# Fitting an antibody to a helix and its neighbouring loops

The site on UPF0125 protein FIU01_05160 from Methylophilus posed a problem of mixed chemistry. Hydrophobic side chains lay among polar and charged ones, so a binder had to cover greasy surface without stranding polar groups away from water.

Target sequence: MTDALQKMIQVEVAYALPQAQTLMTLSVTLGTTALQAVELSGIVQQHPEIATRPLVLGIFGKQVPATTTLKAMDRVEIYRPLLANPKEARRQRAASKNSKP

Starting antibody Fv: VH: QVQLQESGPGLVKPSQTLSLTCSFSGFSSSDSKPSWGWIRQPSGKGLEWLAYIFFDDRKEYNPSLKSRLTISKDTSKNQVSLKITSVTAADTAVYFCARARWFYFDYWGQGTLVTVSS VL: DIQMTQSTSSLSASVGDRVTITCRASQRIIDAVAWYQQKPGKAVKLLIYYASMLRSGVPSRFSGSGSGTDYTLTISSLQQEDFATYFCQQFYTEPTTFGQGTKLEIK

Predicted complex (target, then binder):
Amino acid sequence: MTDALQKMIQVEVAYALPQAQTLMTLSVTLGTTALQAVELSGIVQQHPEIATRPLVLGIFGKQVPATTTLKAMDRVEIYRPLLANPKEARRQRAASKNSKP
Amino acid sequence: QVQLQESGPGLVKPSQTLSLTCSFSGFSSSDSKPSWGWIRQPSGKGLEWLAYIFFDDRKEYNPSLKSRLTISKDTSKNQVSLKITSVTAADTAVYFCARARWFYFDYWGQGTLVTVSS
Amino acid sequence: DIQMTQSTSSLSASVGDRVTITCRASQRIIDAVAWYQQKPGKAVKLLIYYASMLRSGVPSRFSGSGSGTDYTLTISSLQQEDFATYFCQQFYTEPTTFGQGTKLEIK
Repeated sequence: MTDALQKMIQVEVAYALPQAQTLMTLSVTLGTTALQAVELSGIVQQHPEIATRPLVLGIFGKQVPATTTLKAMDRVEIYRPLLANPKEARRQRAASKNSKP
Repeated sequence: QVQLQESGPGLVKPSQTLSLTCSFSGFSSSDSKPSWGWIRQPSGKGLEWLAYIFFDDRKEYNPSLKSRLTISKDTSKNQVSLKITSVTAADTAVYFCARARWFYFDYWGQGTLVTVSS
Repeated sequence: DIQMTQSTSSLSASVGDRVTITCRASQRIIDAVAWYQQKPGKAVKLLIYYASMLRSGVPSRFSGSGSGTDYTLTISSLQQEDFATYFCQQFYTEPTTFGQGTKLEIK
């Protein structure tokens, strides 16, 4: 009740490695962006290599801008370029070429 | 109180190596593991990124200059350095060091002018 | 490489004016845009990151907006200290690249 009156929502931040996944659960204010959730979660301190490459974020398998406003129970996923789904990466590159038939 | 300060030779002759040093201080303990970059600006022109060095010593260079650039850091001296070999007049610019965050730069030095002239 | 184009090289405005500076990317960059303020002889200042995130300590009269390829920096009520050159930067892919700059002159 108190969090709802203060407009708090529960979200998750996830980062998958080949042999492990780190999942952080946090309460954030309504209007929090995907980037802010990553910063607030502490996941970058636990996995500093995230800060050494462009930040690519998704919510439930769909790439989103870092400024995307979160909804309750959203999971922000930090993608690894080398482990990106080849099928999804190929689809995203095709979509971004602005060459759709 | 965060400060970055570039130091350079001022004048370098063509074909020589340009060496630059950036000294940094005043960063708070909440800044975990900083990364650093070098950017240059020829007179009256835009900014050109040169290199990053990350907290884990990984380095990235602008592909157009990669063969001539070397970035390094000395954490015991709170310094980041850049070398550019085989300089020409095209390397005349103000050189900035900056702290990098997600590949954008949240703190910059005031810049140091380097002129390449015979 | 992604080209960042600031179509206006300079503009003049009066104190109190609303000013908009535009930056266009040669491809979609998913809000990976920063805006900087540069004054002669001074350290460059970060104003905006991720297209719309105001850096702590930057006055609230500065704002960023846009999506896709088109991004803007807005100063809602121009102040005397805002006369400077403004650059956009894409940090979506390497090499990171900057716009050519827009010089803002105050009467």

Residues were numbered sequentially along each chain; binder positions are marked heavy or light. Every structure and effect on binding was a model's prediction, and none was measured.

## 1. Heavy S32Y, F55G and F103Q

Heavy S32 grazed target Q45, heavy F55 covered target P48, E49 and T52, and heavy F103 lay against target T52, R53 and P54. The thing to know about these replacements is that they weakened the predicted interaction. No reliable pose emerged, but losing two aromatic rings plausibly cost packing.

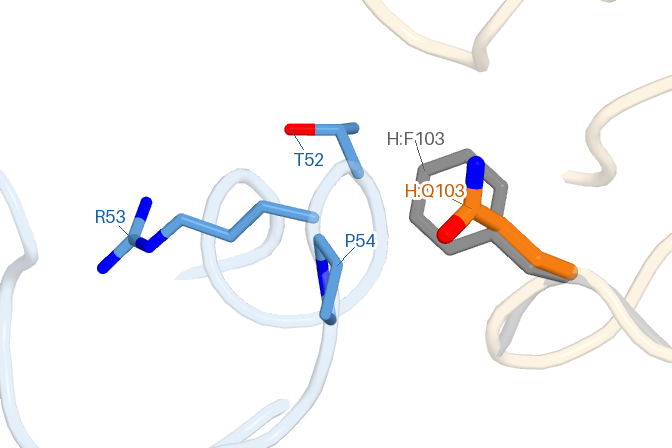
Heavy F103Q overlaid on the parent pose near target T52, R53 and P54, with the old side chain gray, the new orange and target residues blue. Here and below, any dashes link polar atoms that lie close in one sampled model; the discussion ignores those that don't recur across predictions.

## 2. Heavy F54K with light Y50T and M53S

Heavy F54 touched target T52, light Y50 met target L35 and A66, and light M53 met target Q36 and T67. Summary for this candidate: a large predicted setback. Its placement was uncertain, though the shorter light-chain residues may have uncovered hydrophobic surface.

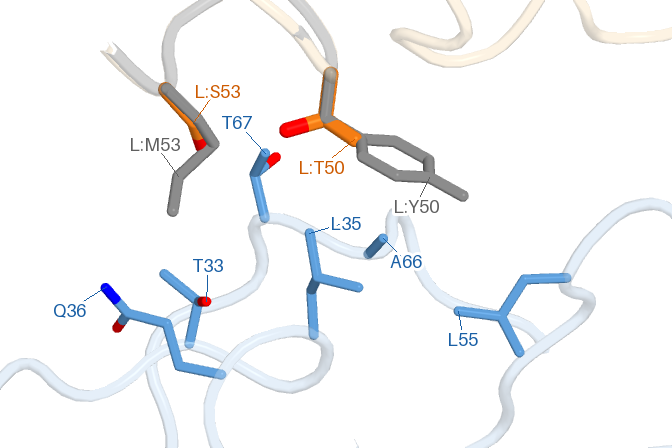
Light Y50T and M53S overlaid on the parent pose near target L35, Q36, A66 and T67.

## 3. Heavy D56N with light F91I and T96W

Light F91 brushed target P54, while heavy D56 and light T96 had no consistent contact. Carrying these replacements, the binder was expected to attach less firmly. The pose was unresolved, and the sparse original contacts did not explain the loss.

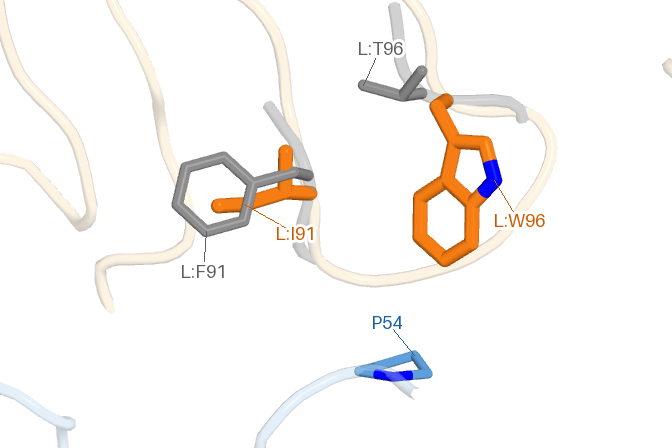
Light T96W and F91I with target P54.

## 4. Heavy R58Y

Heavy R58 hydrogen-bonded to target T52, including its backbone. The thing to know about R58Y is that it greatly weakened the modelled interaction. No dependable pose remained. Tyrosine probably could not reproduce the bonds of arginine's flexible, donor-rich side chain.

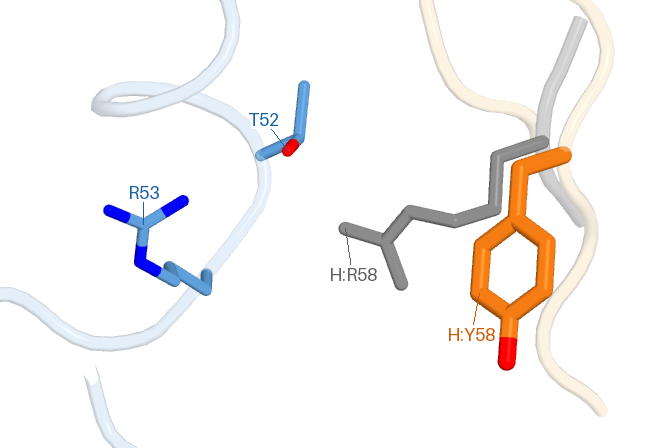
Heavy R58Y overlaid on the parent pose near target T52 and R53.

## 5. Light Y49Q, S52F and F91S

Light Y49 rested on target L35, while light S52 and F91 skimmed target T67 and P54, respectively. Summary for this trio: a roughly neutral change in predicted binding, so the parent sequence stayed.

Light Q49 lost steady contact, light F52 settled against target T67, and light S91 still skimmed target P54. Other contacts came and went, so gains may have offset losses.

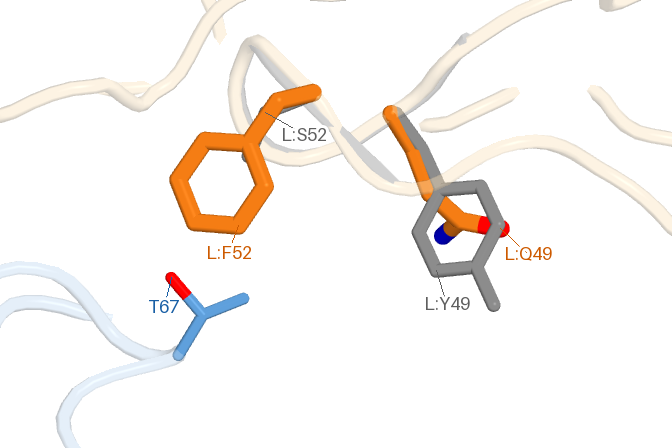
Light S52F and Y49Q with target T67, the old binder overlaid on the new pose.

## 6. Heavy W102N

Heavy W102, in CDR-H3, nestled against target V44, I50, A51 and L55. Carrying W102N, the binder was predicted to attach less firmly. It could not be placed with confidence. In these surroundings, a small amide apparently could not repay the loss of tryptophan's broad packing.

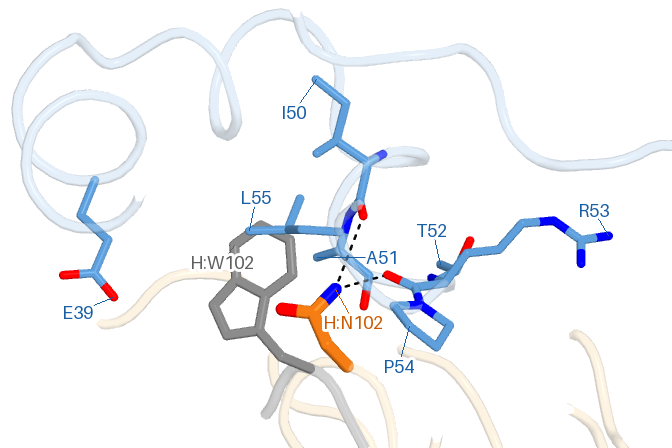
Heavy W102N with target I50, A51, R53 and L55.

## 7. Light I30V, Y50R and Y92F

Light I30 touched target P65, light Y50 covered target L35 and A66, and light Y92 grazed target P54. The thing to know about this set is that it sharply weakened predicted binding. The geometry was unresolved; placing charged arginine against a nonpolar patch was one possible cause.

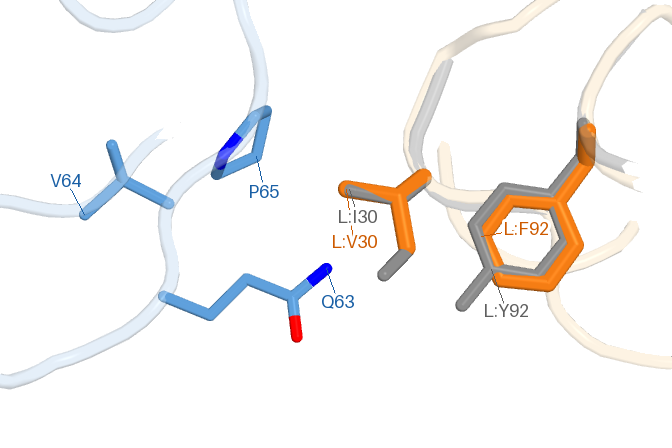
Light Y92F and I30V overlaid on the parent pose near target Q63, V64 and P65.

## 8. Heavy F55G

Heavy F55 lay across target P48, E49 and T52 in a helix. Summary for F55G: a predicted setback. No trustworthy pose resulted. Glycine presumably gave up the ring's packing and loosened CDR-H2, which could also have contributed in candidate 1.

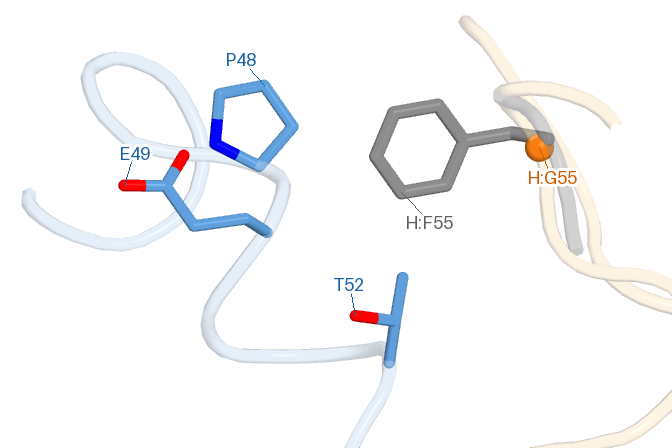
Heavy F55G overlaid on the parent pose near target P48, E49 and T52.

## 9. Heavy F54H, F55Y and W102M

Heavy F54 and F55 shared target T52, with the latter also covering P48 and E49, while heavy W102 met the hydrophobic patch around target I50. Carrying these replacements, the binder was expected to hold less firmly. Without a reliable pose, the loss could not be assigned to any one of them.

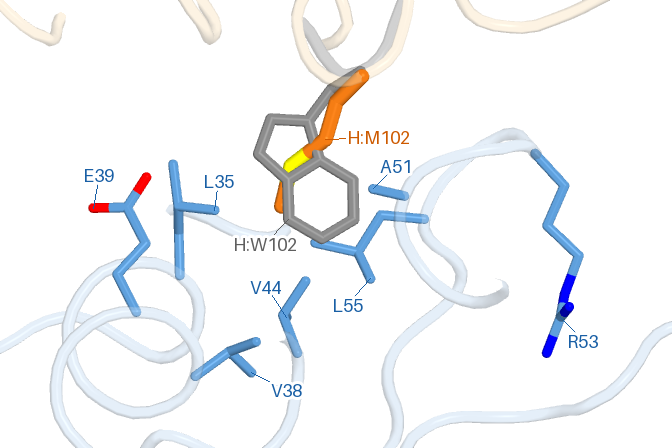
Heavy W102M overlaid on the parent pose near target V44, A51 and L55.

## 10. Heavy K33L, F54H and F103G

Heavy K33 touched target P48, heavy F54 touched target T52, and heavy F103 spanned target T52 to P54. The thing to know about this combination is that it greatly strengthened the predicted interaction. It became the parent sequence.

Heavy L33 and H54 kept the old contacts, while heavy G103 made no steady one. Heavy W102 gained a backbone-to-backbone hydrogen bond with target A51, although heavy R58 lost its bond to the target T52 backbone. Glycine may have let CDR-H3 settle closer, but its contribution was not isolated.

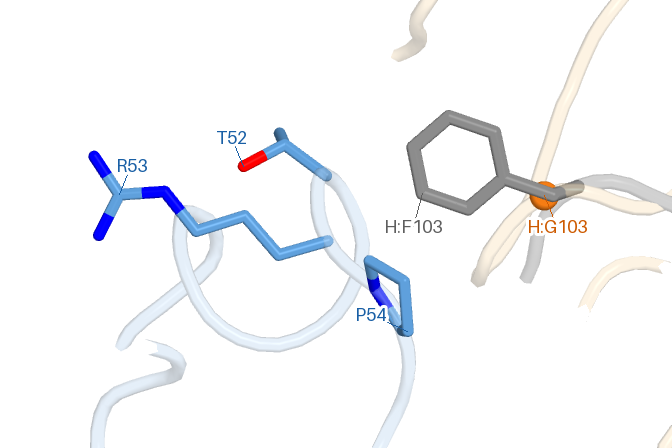
Heavy F103G with target T52, R53 and P54.

## 11. Heavy S32L and H54Q with light Y50L

Heavy S32 now brushed target V44, heavy H54 met target T52, and light Y50 covered target L35 and A66. Summary for these replacements: a large computed setback. No pose was convincing. Leucine may have been a poor substitute for tyrosine's flat ring, though either heavy-chain replacement could have mattered.

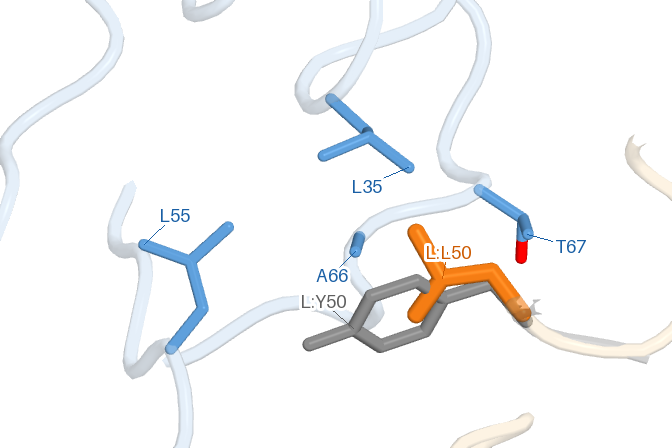
Light Y50L overlaid on the parent pose near target L35, L55 and A66.

## 12. Heavy H54F, W102N and G103P

Heavy H54 touched target T52, and heavy G103 had no stable partner. Heavy W102 contacted target L35, E39, A51 and L55 and bonded to the I50 and A51 backbones. Carrying these replacements, the binder was predicted to attach far less firmly. Its placement was unclear, but rigid proline may have prevented a loop shape that glycine allowed.

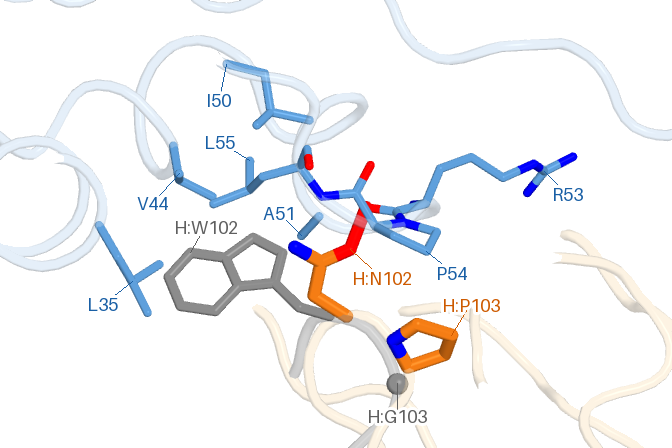
Heavy W102N and G103P with target I50, A51, R53 and L55.

## 13. Heavy S32V and R58L with light D31S

Heavy S32 grazed target V44, heavy R58 hydrogen-bonded to target T52 near the like-charged R53, and light D31 bonded to target T67. The thing to know about this candidate is that its modelled interaction was much weaker.

Heavy V32 brushed target Q45, heavy L58 met target R90, and light S31 had no lasting contact. The lost hydrogen bonds probably outweighed any relief of charge repulsion.

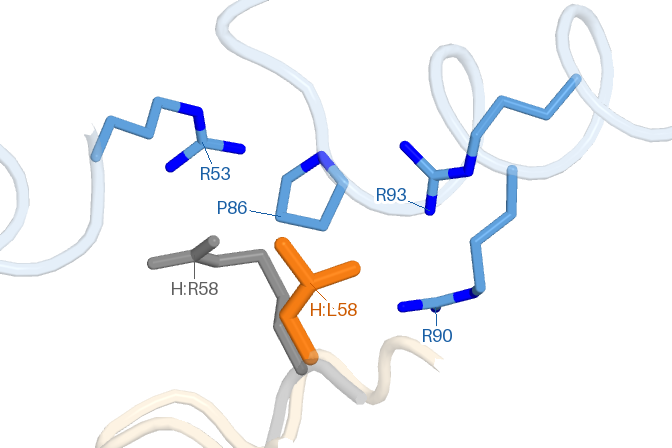
Heavy R58L with target R53 and R90, the old binder overlaid on the new pose.

## 14. Heavy W102M

Heavy W102 lay against target L35, E39, A51 and L55, bonding to the I50 and A51 backbones. Summary for W102M: a predicted improvement, carried forward into the parent sequence.

Heavy M102 kept the backbone bond with target A51 and the packing against A51 and L55. Having fewer contacts did not explain the gain; perhaps flexible methionine fitted this loop with less strain. Candidate 9 had included the same replacement among different neighbours.

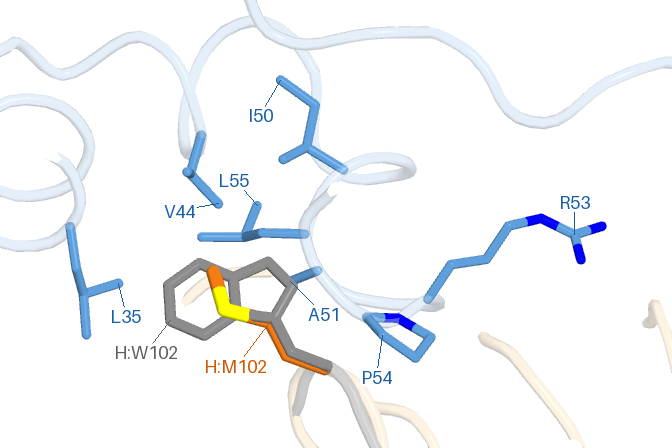
Heavy W102M with target L35, I50, A51 and L55.

## 15. Heavy H54F, M102N and G103I

Heavy H54 met target T52, heavy M102 met target A51 and L55, and heavy G103 lacked a regular contact. Carrying these replacements, the binder was expected to attach much less firmly.

The pose shifted. Heavy F54 still touched target T52, heavy N102 bonded to the target I50, A51 and R53 backbones, and heavy I103 leaned on target T52 and R53. However, heavy position 102 lost target L55, and heavy F55 lost target E49. Bulk at heavy 103 may have spoiled the fit despite the added bonds.

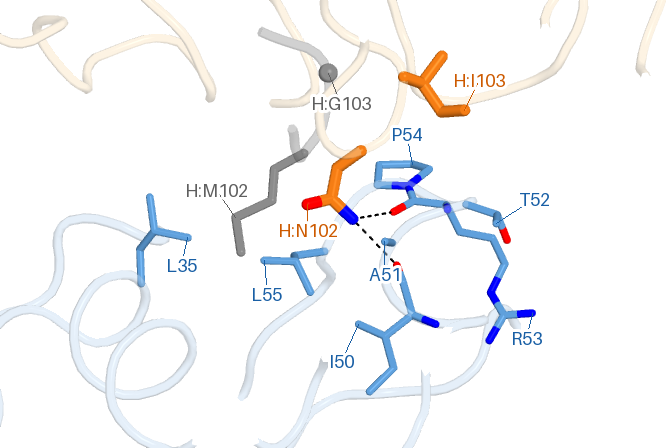
Heavy M102N and G103I with target I50, A51, T52 and R53.

## 16. Heavy L33K and M102N with light P95R

Heavy L33 touched target P48, heavy M102 lay on target A51 and L55, and light P95 had no steady partner. The thing to know about these replacements is that they strengthened the predicted interaction, and all were kept.

In a shifted pose, heavy N102 bonded to the target I50, A51 and R53 backbones while retaining the A51 and L55 packing. Heavy K33 still met target P48, and light R95 made no consistent contact. Heavy R58 regained its bond to the target T52 backbone, while light Y50 lost one to the target L55 backbone. Asparagine's amide plausibly suited this stretch of backbone when heavy G103 and H54 accompanied it, though its effect here was not isolated.

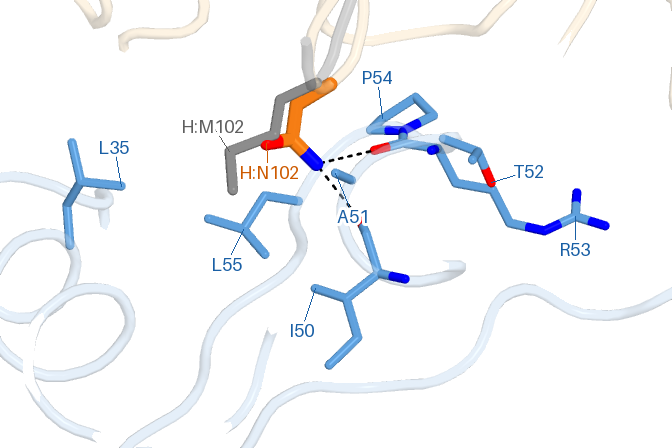
Heavy M102N with target I50, A51, R53 and L55.

## What the predictions favored

Candidate 16 was the best overall, with predicted binding far better than the start. It differed by heavy F54H, W102N and F103G and light P95R.

Final sequence: VH: QVQLQESGPGLVKPSQTLSLTCSFSGFSSSDSKPSWGWIRQPSGKGLEWLAYIHFDDRKEYNPSLKSRLTISKDTSKNQVSLKITSVTAADTAVYFCARARNGYFDYWGQGTLVTVSS VL: DIQMTQSTSSLSASVGDRVTITCRASQRIIDAVAWYQQKPGKAVKLLIYYASMLRSGVPSRFSGSGSGTDYTLTISSLQQEDFATYFCQQFYTERTTFGQGTKLEIK

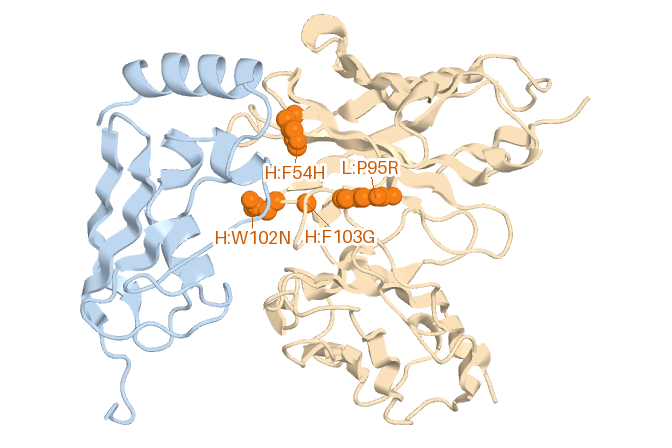
The final complex, with the target pale blue, the binder pale orange and side chains differing from the start as orange spheres.

The heavy chain carried the interface along target P48 to L55. The predictions favored an aromatic ring at heavy 55 and hydrogen-bonding arginine at heavy 58, both supported by single replacements. Histidine at heavy 54 and glycine at heavy 103 appeared together in every improved candidate, so their effects remained inseparable.

The preference at heavy 102 depended on context. Tryptophan outperformed asparagine in the starting sequence. Alongside heavy H54 and G103, methionine outperformed tryptophan, and the best candidate used asparagine to bond to the target backbone.

The light chain covered target L35 and P65 to T67, with aromatic Y50 and hydrophobic I30 and M53 on the binder side, although the evidence for these came only from combined replacements. The predictions argued against stripping the rings from heavy 55 or light 50, giving up heavy R58, or pairing heavy N102 with a bulky or rigid residue at 103, at least alongside heavy F54.